# Side-chain changes in a minibinder against a bleomycin resistance protein

The target is a bleomycin resistance protein from Bacteroidota.

Target sequence: MLTDIIPKLPMRDKNVTRAFYIDKLGFKEIGDYEAYLMVRKDTIEIHFFEFKELNPKENYGQVYIRTNGIDDFYQTLLDYKIKIHPNGKLESKPWGQKEFSLLDPDTNLLTFGQSI

Starting binder sequence: NDVEKFKGKPETLEELEKLAEELGEDLYVAPSSDDPNIKIAVANLPDEGSVFWFYYKKVGDEYKLIEMIVYADQ

The predicted pose of the binder on its target:
Amino acid sequence: MLTDIIPKLPMRDKNVTRAFYIDKLGFKEIGDYEAYLMVRKDTIEIHFFEFKELNPKENYGQVYIRTNGIDDFYQTLLDYKIKIHPNGKLESKPWGQKEFSLLDPDTNLLTFGQSI
Amino acid sequence: NDVEKFKGKPETLEELEKLAEELGEDLYVAPSSDDPNIKIAVANLPDEGSVFWFYYKKVGDEYKLIEMIVYADQ
Repeated sequence: MLTDIIPKLPMRDKNVTRAFYIDKLGFKEIGDYEAYLMVRKDTIEIHFFEFKELNPKENYGQVYIRTNGIDDFYQTLLDYKIKIHPNGKLESKPWGQKEFSLLDPDTNLLTFGQSI
Repeated sequence: NDVEKFKGKPETLEELEKLAEELGEDLYVAPSSDDPNIKIAVANLPDEGSVFWFYYKKVGDEYKLIEMIVYADQ
């Protein structure tokens, strides 16, 4: 029985990734290894592998994160002045999800969704 | 526009932080993982399709620019 899936996203600098995910998004660090960082918020775990030569224009890293508190989370990010993607402002979508999106410092795309 | 202002390459981290405040842009500032004398500042400008990475090296009481890399969205 498979039990979990954990996205692995590229990062160019571990401390920049910490500043975004931990200090701004409220994740907690759960692991720090050579060229590797592990974070968690609630039940969501994300890993980062170091890729210093990453070209952000060629980064297709994406995750979809389901939540049951999307309005409160969105407002929290606005209060921290985090830039929401201009095409990813909080709104209800035709596929039955209320969603918003943002880019991390390495241009990984995070989409947050809640069932309407 | 904000991209042109950041391309002016603020010579110190203090100047960059002041510019970002004036523009209403947020910065992600952290000490470099590779060199404790370097601070990295990232400006993510999704409205402009750009992201900036600034590298500032400690010189006395200031952090002075040593590199700026701009990644234009596609």

Nothing here rests on binding measurements; every structure and outcome is predicted.

## V42→D

This change gives a large predicted loss against the parent, meaning the best design so far, here the starting one. On the binder's second strand, V42 rests against target V16 and P105. With aspartate, no reliable binding pose emerges, probably because burying a charge against these nonpolar residues is costly.

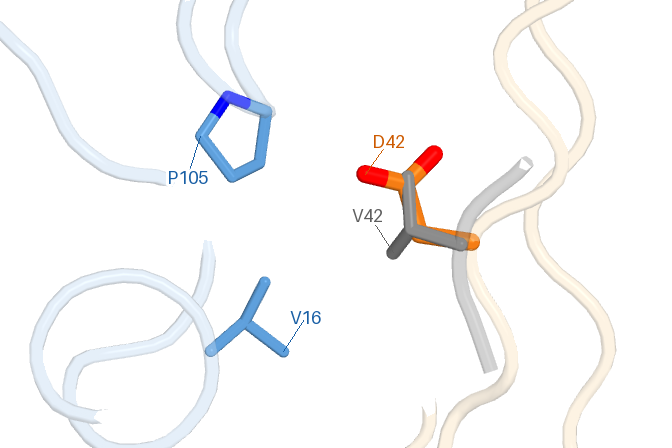
V42→D beside target V16 and P105, with the old side chain gray, the new one orange and target residues blue. Only one of the repeated predictions is pictured each time, with dashes for its possible hydrogen bonds; the text counts only contacts that most of the models share.

## W53→P

The predicted loss is large. Binder W53, on the third strand, lies against target R12, D13, V16 and P105 and hydrogen-bonds to the P105 backbone. Proline removes the aromatic surface and may distort the strand, either of which could explain why the binder can no longer be placed with confidence.

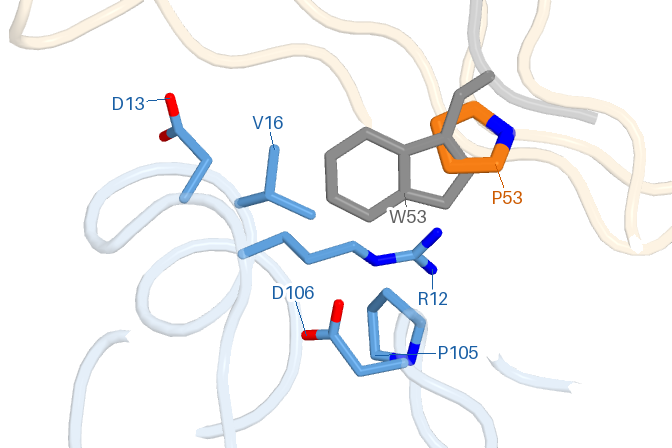
W53→P, laid onto the parent's pose, with target R12, D13, V16, P105 and D106.

## W53→L + D73→Y

Together these bring a large predicted loss and no dependable pose. Binder D73, in a loop, has no steady target contact in the parent, so suspicion falls on position 53. Leucine may be a poor substitute for a flat ring, though the two changes are not separated.

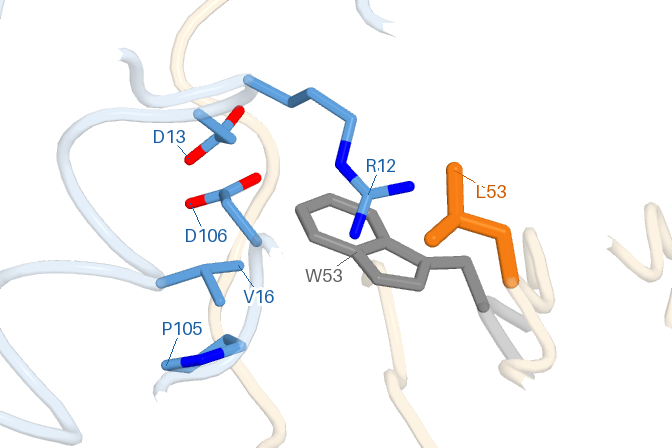
W53→L among target R12, D13, V16, P105 and D106.

## I40→A + P46→Y

The pair produces a predicted loss. Binder I40, on the second strand, covers target D13 and V16, whereas alanine only grazes V16. Tyrosine at loop position 46 keeps proline's contacts with target K83 and P86 and adds H85 and L103. Thinner packing at position 40 may outweigh those additions.

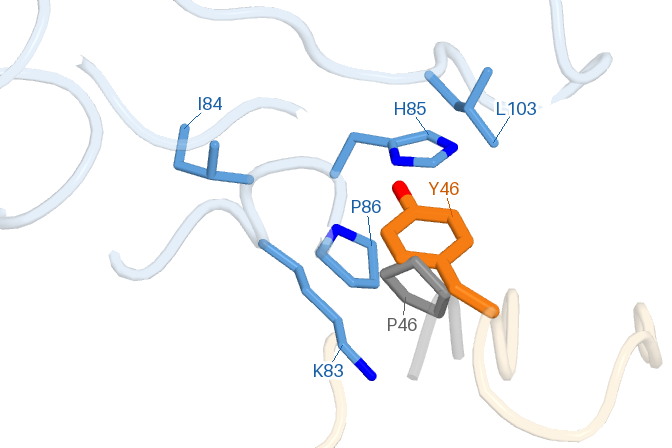
P46→Y with target K83, I84, H85, P86 and L103.

## I69→E + A72→F

This variant shows a predicted gain and becomes the parent. On the binder's fourth strand, I69 has no lasting target contact, but glutamate forms a salt bridge with target R12. Position 72 goes from brushing target K57 to no steady contact. The new charge pair is the likelier cause, although neither change is tested alone.

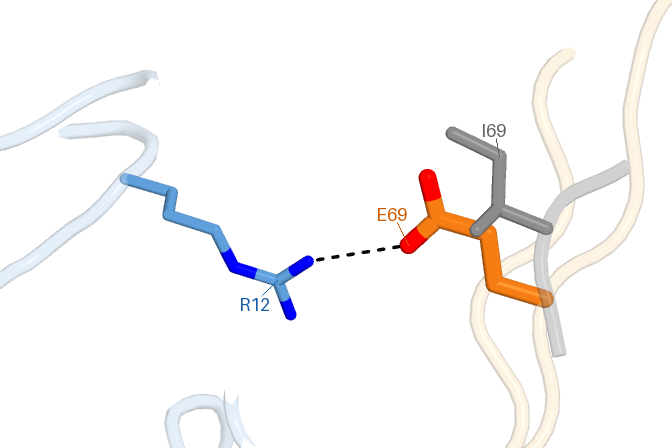
I69→E beside target R12.

## S50→A

A predicted gain follows, and alanine is carried forward. Neither residue at this third-strand position steadily touches the target, so direct contacts do not explain the result. Elsewhere, binder V42 and V51 pick up packing with target P105 and P56, respectively, while binder D26 loses its salt bridge to target K24, suggesting a small shift in fit.

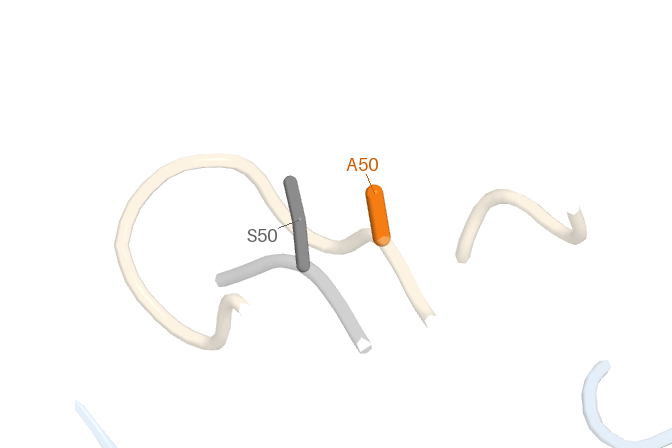
S50→A, with no target residue near enough to draw.

## E25→R + D34→E + I40→E

These changes cause a large predicted loss and leave the pose uncertain. Arginine replaces a loop glutamate that pairs with target K83, and the change at 34 lengthens the binder's partner for target K52. Glutamate at 40 puts a negative charge where isoleucine meets target V16 and the acidic D13. Repulsion at positions 25 and 40 could both contribute.

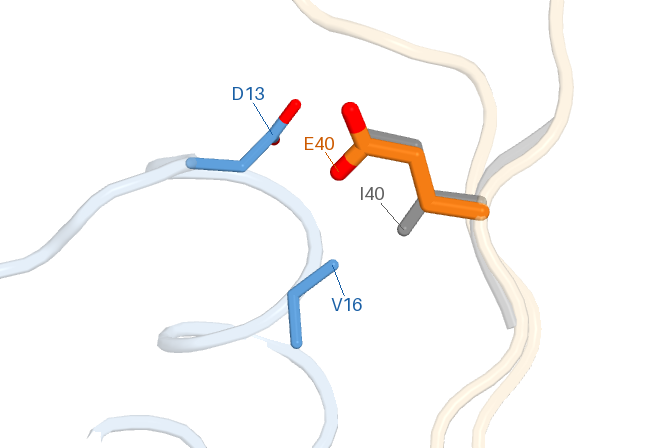
I40→E beside target D13 and V16.

## S33→L + W53→Q

The result is a large predicted loss, with no convincing pose. In the parent, binder loop residue S33 hydrogen-bonds to target D13 and the backbone of K14 and N15. Leucine has no hydroxyl to offer this network, and glutamine removes the ring lying against target R12, D13 and V16. Either could be responsible.

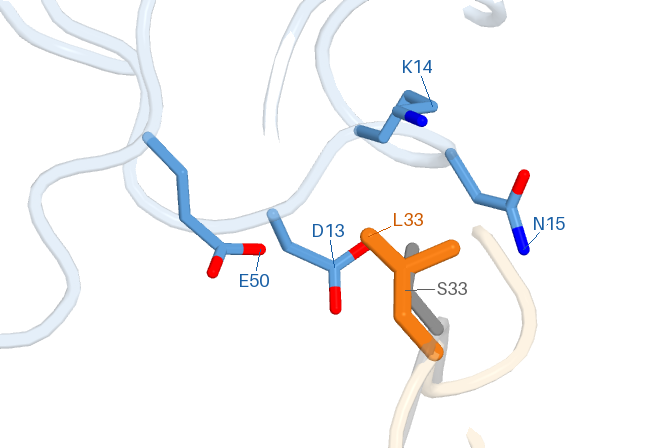
S33→L, laid onto the parent's pose, with target D13, K14, N15 and E50.

## G8→Q + N44→L + F72→E

The combination yields a predicted gain, and all three changes enter the parent. On the binder's second strand, position 44 trades a hydrogen bond to the target D104 backbone for packing against target L103, plausibly a better use of a nonpolar neighbor. Binder helix position 8 still has no steady contact, and 72 only brushes target K57, to which binder G49 gains a backbone hydrogen bond. No single change can be credited.

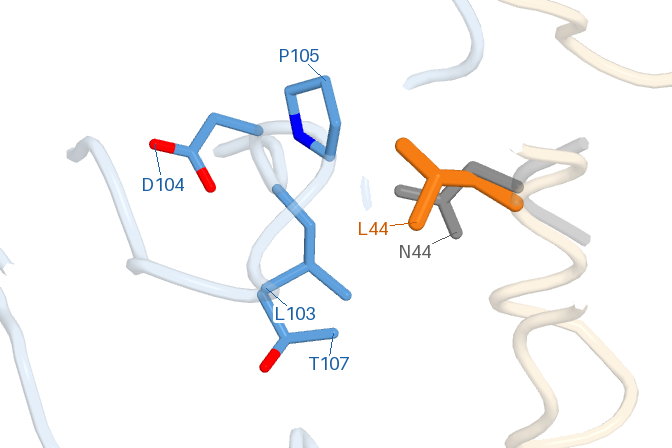
N44→L with target L103, D104, P105 and T107.

## K5→A + D34→K + I38→V

The prediction is essentially unchanged, so the parent stays. Binder D34 pairs with target K52 but sits near the like-charged D13; lysine pairs with target E50 but sits near K52. One electrostatic compromise seems to replace another. Binder S33 loses its bonds to the target K14 and N15 backbone, while binder positions 5 and 38 make no steady contact.

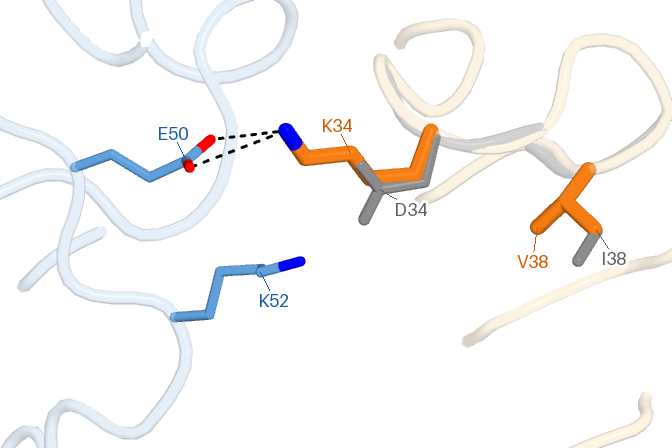
D34→K + I38→V, with target E50 and K52.

## A30→L + I40→H + D47→A

A large predicted loss accompanies this set. Leucine at first-strand position 30 still meets target N15 and V16, and histidine at 40 keeps its packing and adds a hydrogen bond to target D13. However, alanine at loop position 47 gives up a salt bridge to target K83, and binder S33 loses its bonds to target K14 and N15. Crowding around target V16 and the missing charge pair are both plausible causes.

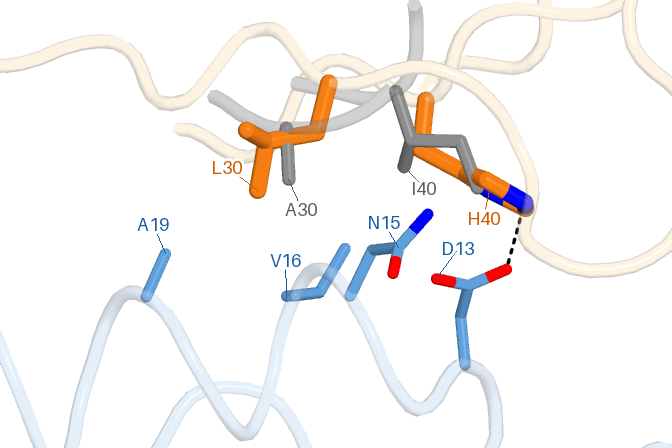
A30→L + I40→H against target D13, N15, V16 and A19.

## Y28→R

Arginine here gives a predicted loss. Binder Y28, on the first strand, lies against target F20, K24 and P105. Arginine keeps the first two contacts but loses P105 and brings a positive charge close to K24, which suggests that an uncharged ring suits this patch better.

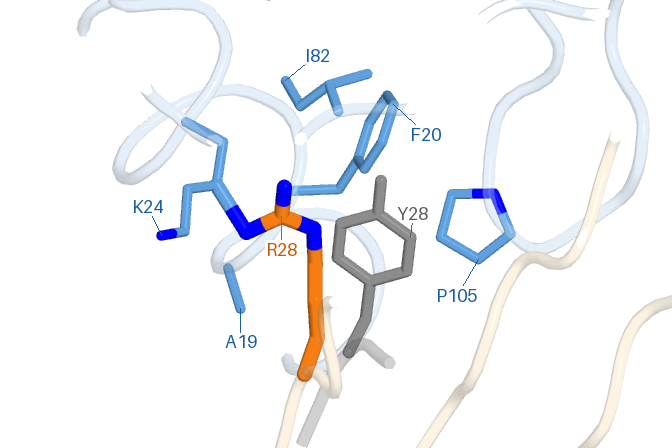
Y28→R with target A19, F20, K24, I82 and P105.

## D2→N + D34→K + V70→L

Neither gain nor loss is predicted, and the parent is retained. Binder positions 2 and 70 have no steady target contact before or after. Lysine at 34 again switches the salt bridge from target K52 to E50, while binder S33 loses its bonds to target K14 and N15. Position 34 appears to accept either charge.

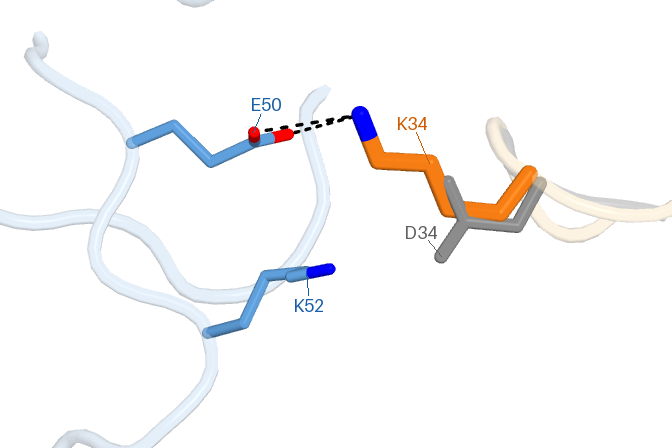
D34→K beside target E50 and K52.

## A30→Q + E69→D

This variant registers a predicted loss. Glutamine at 30 adds target A19 to its contacts with N15 and V16, and aspartate at 69 keeps the salt bridge to target R12. Those contacts do not explain the decline, but binder D26 loses target K83 and binder Y28 loses target P105. Altered side-chain lengths may shift the binder's seating.

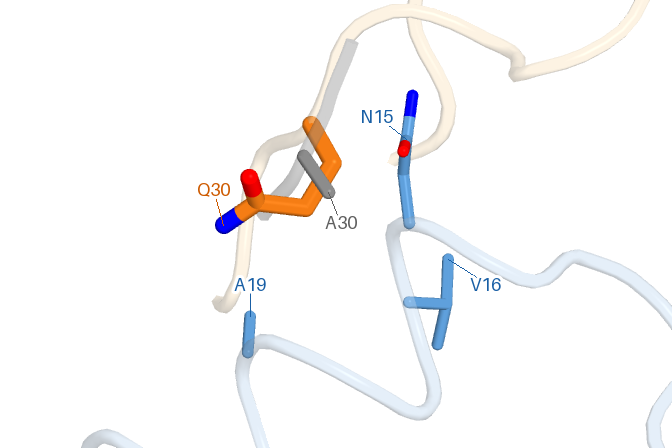
A30→Q against target N15, V16 and A19.

## D26→Q + S32→R + W53→E

The three changes amount to a predicted loss. Glutamine at loop position 26 keeps target I82 but loses the packing and backbone hydrogen bond with K83, while binder position 32 remains marginal. Glutamate at 53 exchanges broad packing for a salt bridge to target R12, which may only partly compensate for the ring.

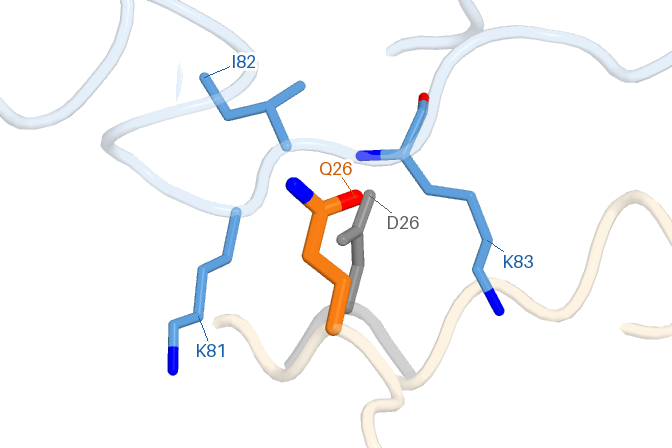
D26→Q with target K81, I82 and K83.

## P31→T + W53→F

This pair comes out about level in the prediction and is not carried forward. Threonine at first-strand position 31 preserves the binder's backbone hydrogen bond to target N15. Phenylalanine at 53 stays against target R12 and meets P56 in place of D13 and V16, suggesting that a smaller aromatic ring can serve.

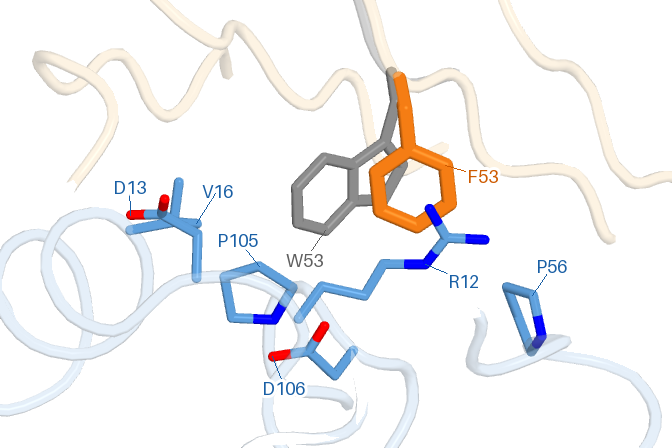
W53→F among target R12, D13, V16, P56, P105 and D106.

## S33→K + V42→N + W53→R

The outcome is a large predicted loss. Binder position 33 retains only its backbone hydrogen bond to target D13, and asparagine at 42 loses target V16. Arginine at 53 pairs with target D106 and bonds to the P105 backbone, but sits near the positive R12. The new polar contacts apparently cannot offset the combined disruption.

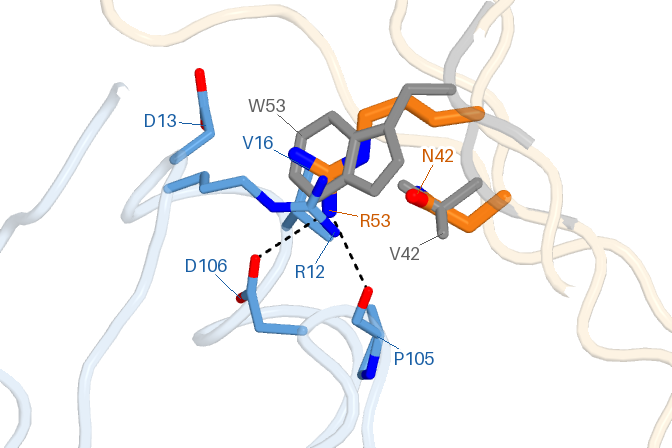
V42→N + W53→R with target R12, D13, V16, P105 and D106.

## G8→Q + N44→L + S50→A + I69→E + A72→E

The best design carries these changes, with position 72 reaching glutamate by way of phenylalanine. It shows a large predicted gain over the start and has a confidently modelled interface.

Final binder sequence: NDVEKFKQKPETLEELEKLAEELGEDLYVAPSSDDPNIKIAVALLPDEGAVFWFYYKKVGDEYKLIEMEVYEDQ

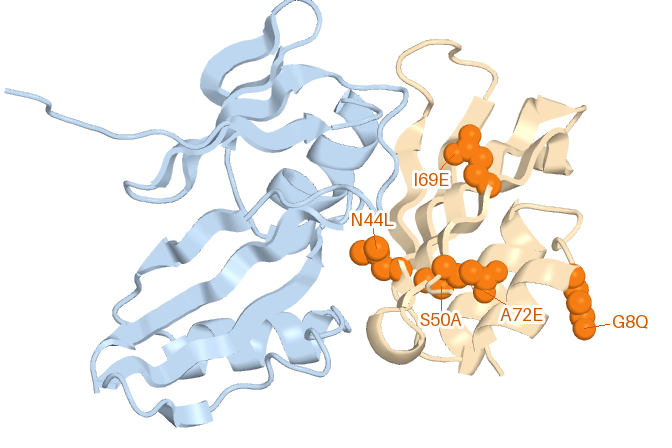
The final complex, with the target pale blue, the binder pale orange and side chains that differ from the start as orange spheres.

The predictions favor a compact nonpolar core, with binder A30, I40 and V42 around target V16. Beside it they favor aromatic rings: tyrosine at 28 against target F20 and K24, and tryptophan or phenylalanine at 53 against target R12. Serine at 33 supplies hydrogen bonds around target D13. Leucine at 44 against target L103 and glutamate at 69 opposite target R12 each belong to a favorable combination, and alanine at 50 helps without direct contact. Acidic residues at 25, 26 and 47 complement target K83, while position 34 tolerates either charge.

The changes to avoid, by the same predictions, are a charge at 42, arginine at 28 and proline at 53. Combined variants also argue against other nonaromatic residues at 53, bulk at 30 or 33, a small or polar residue at 40, and removal of the acids facing target K83.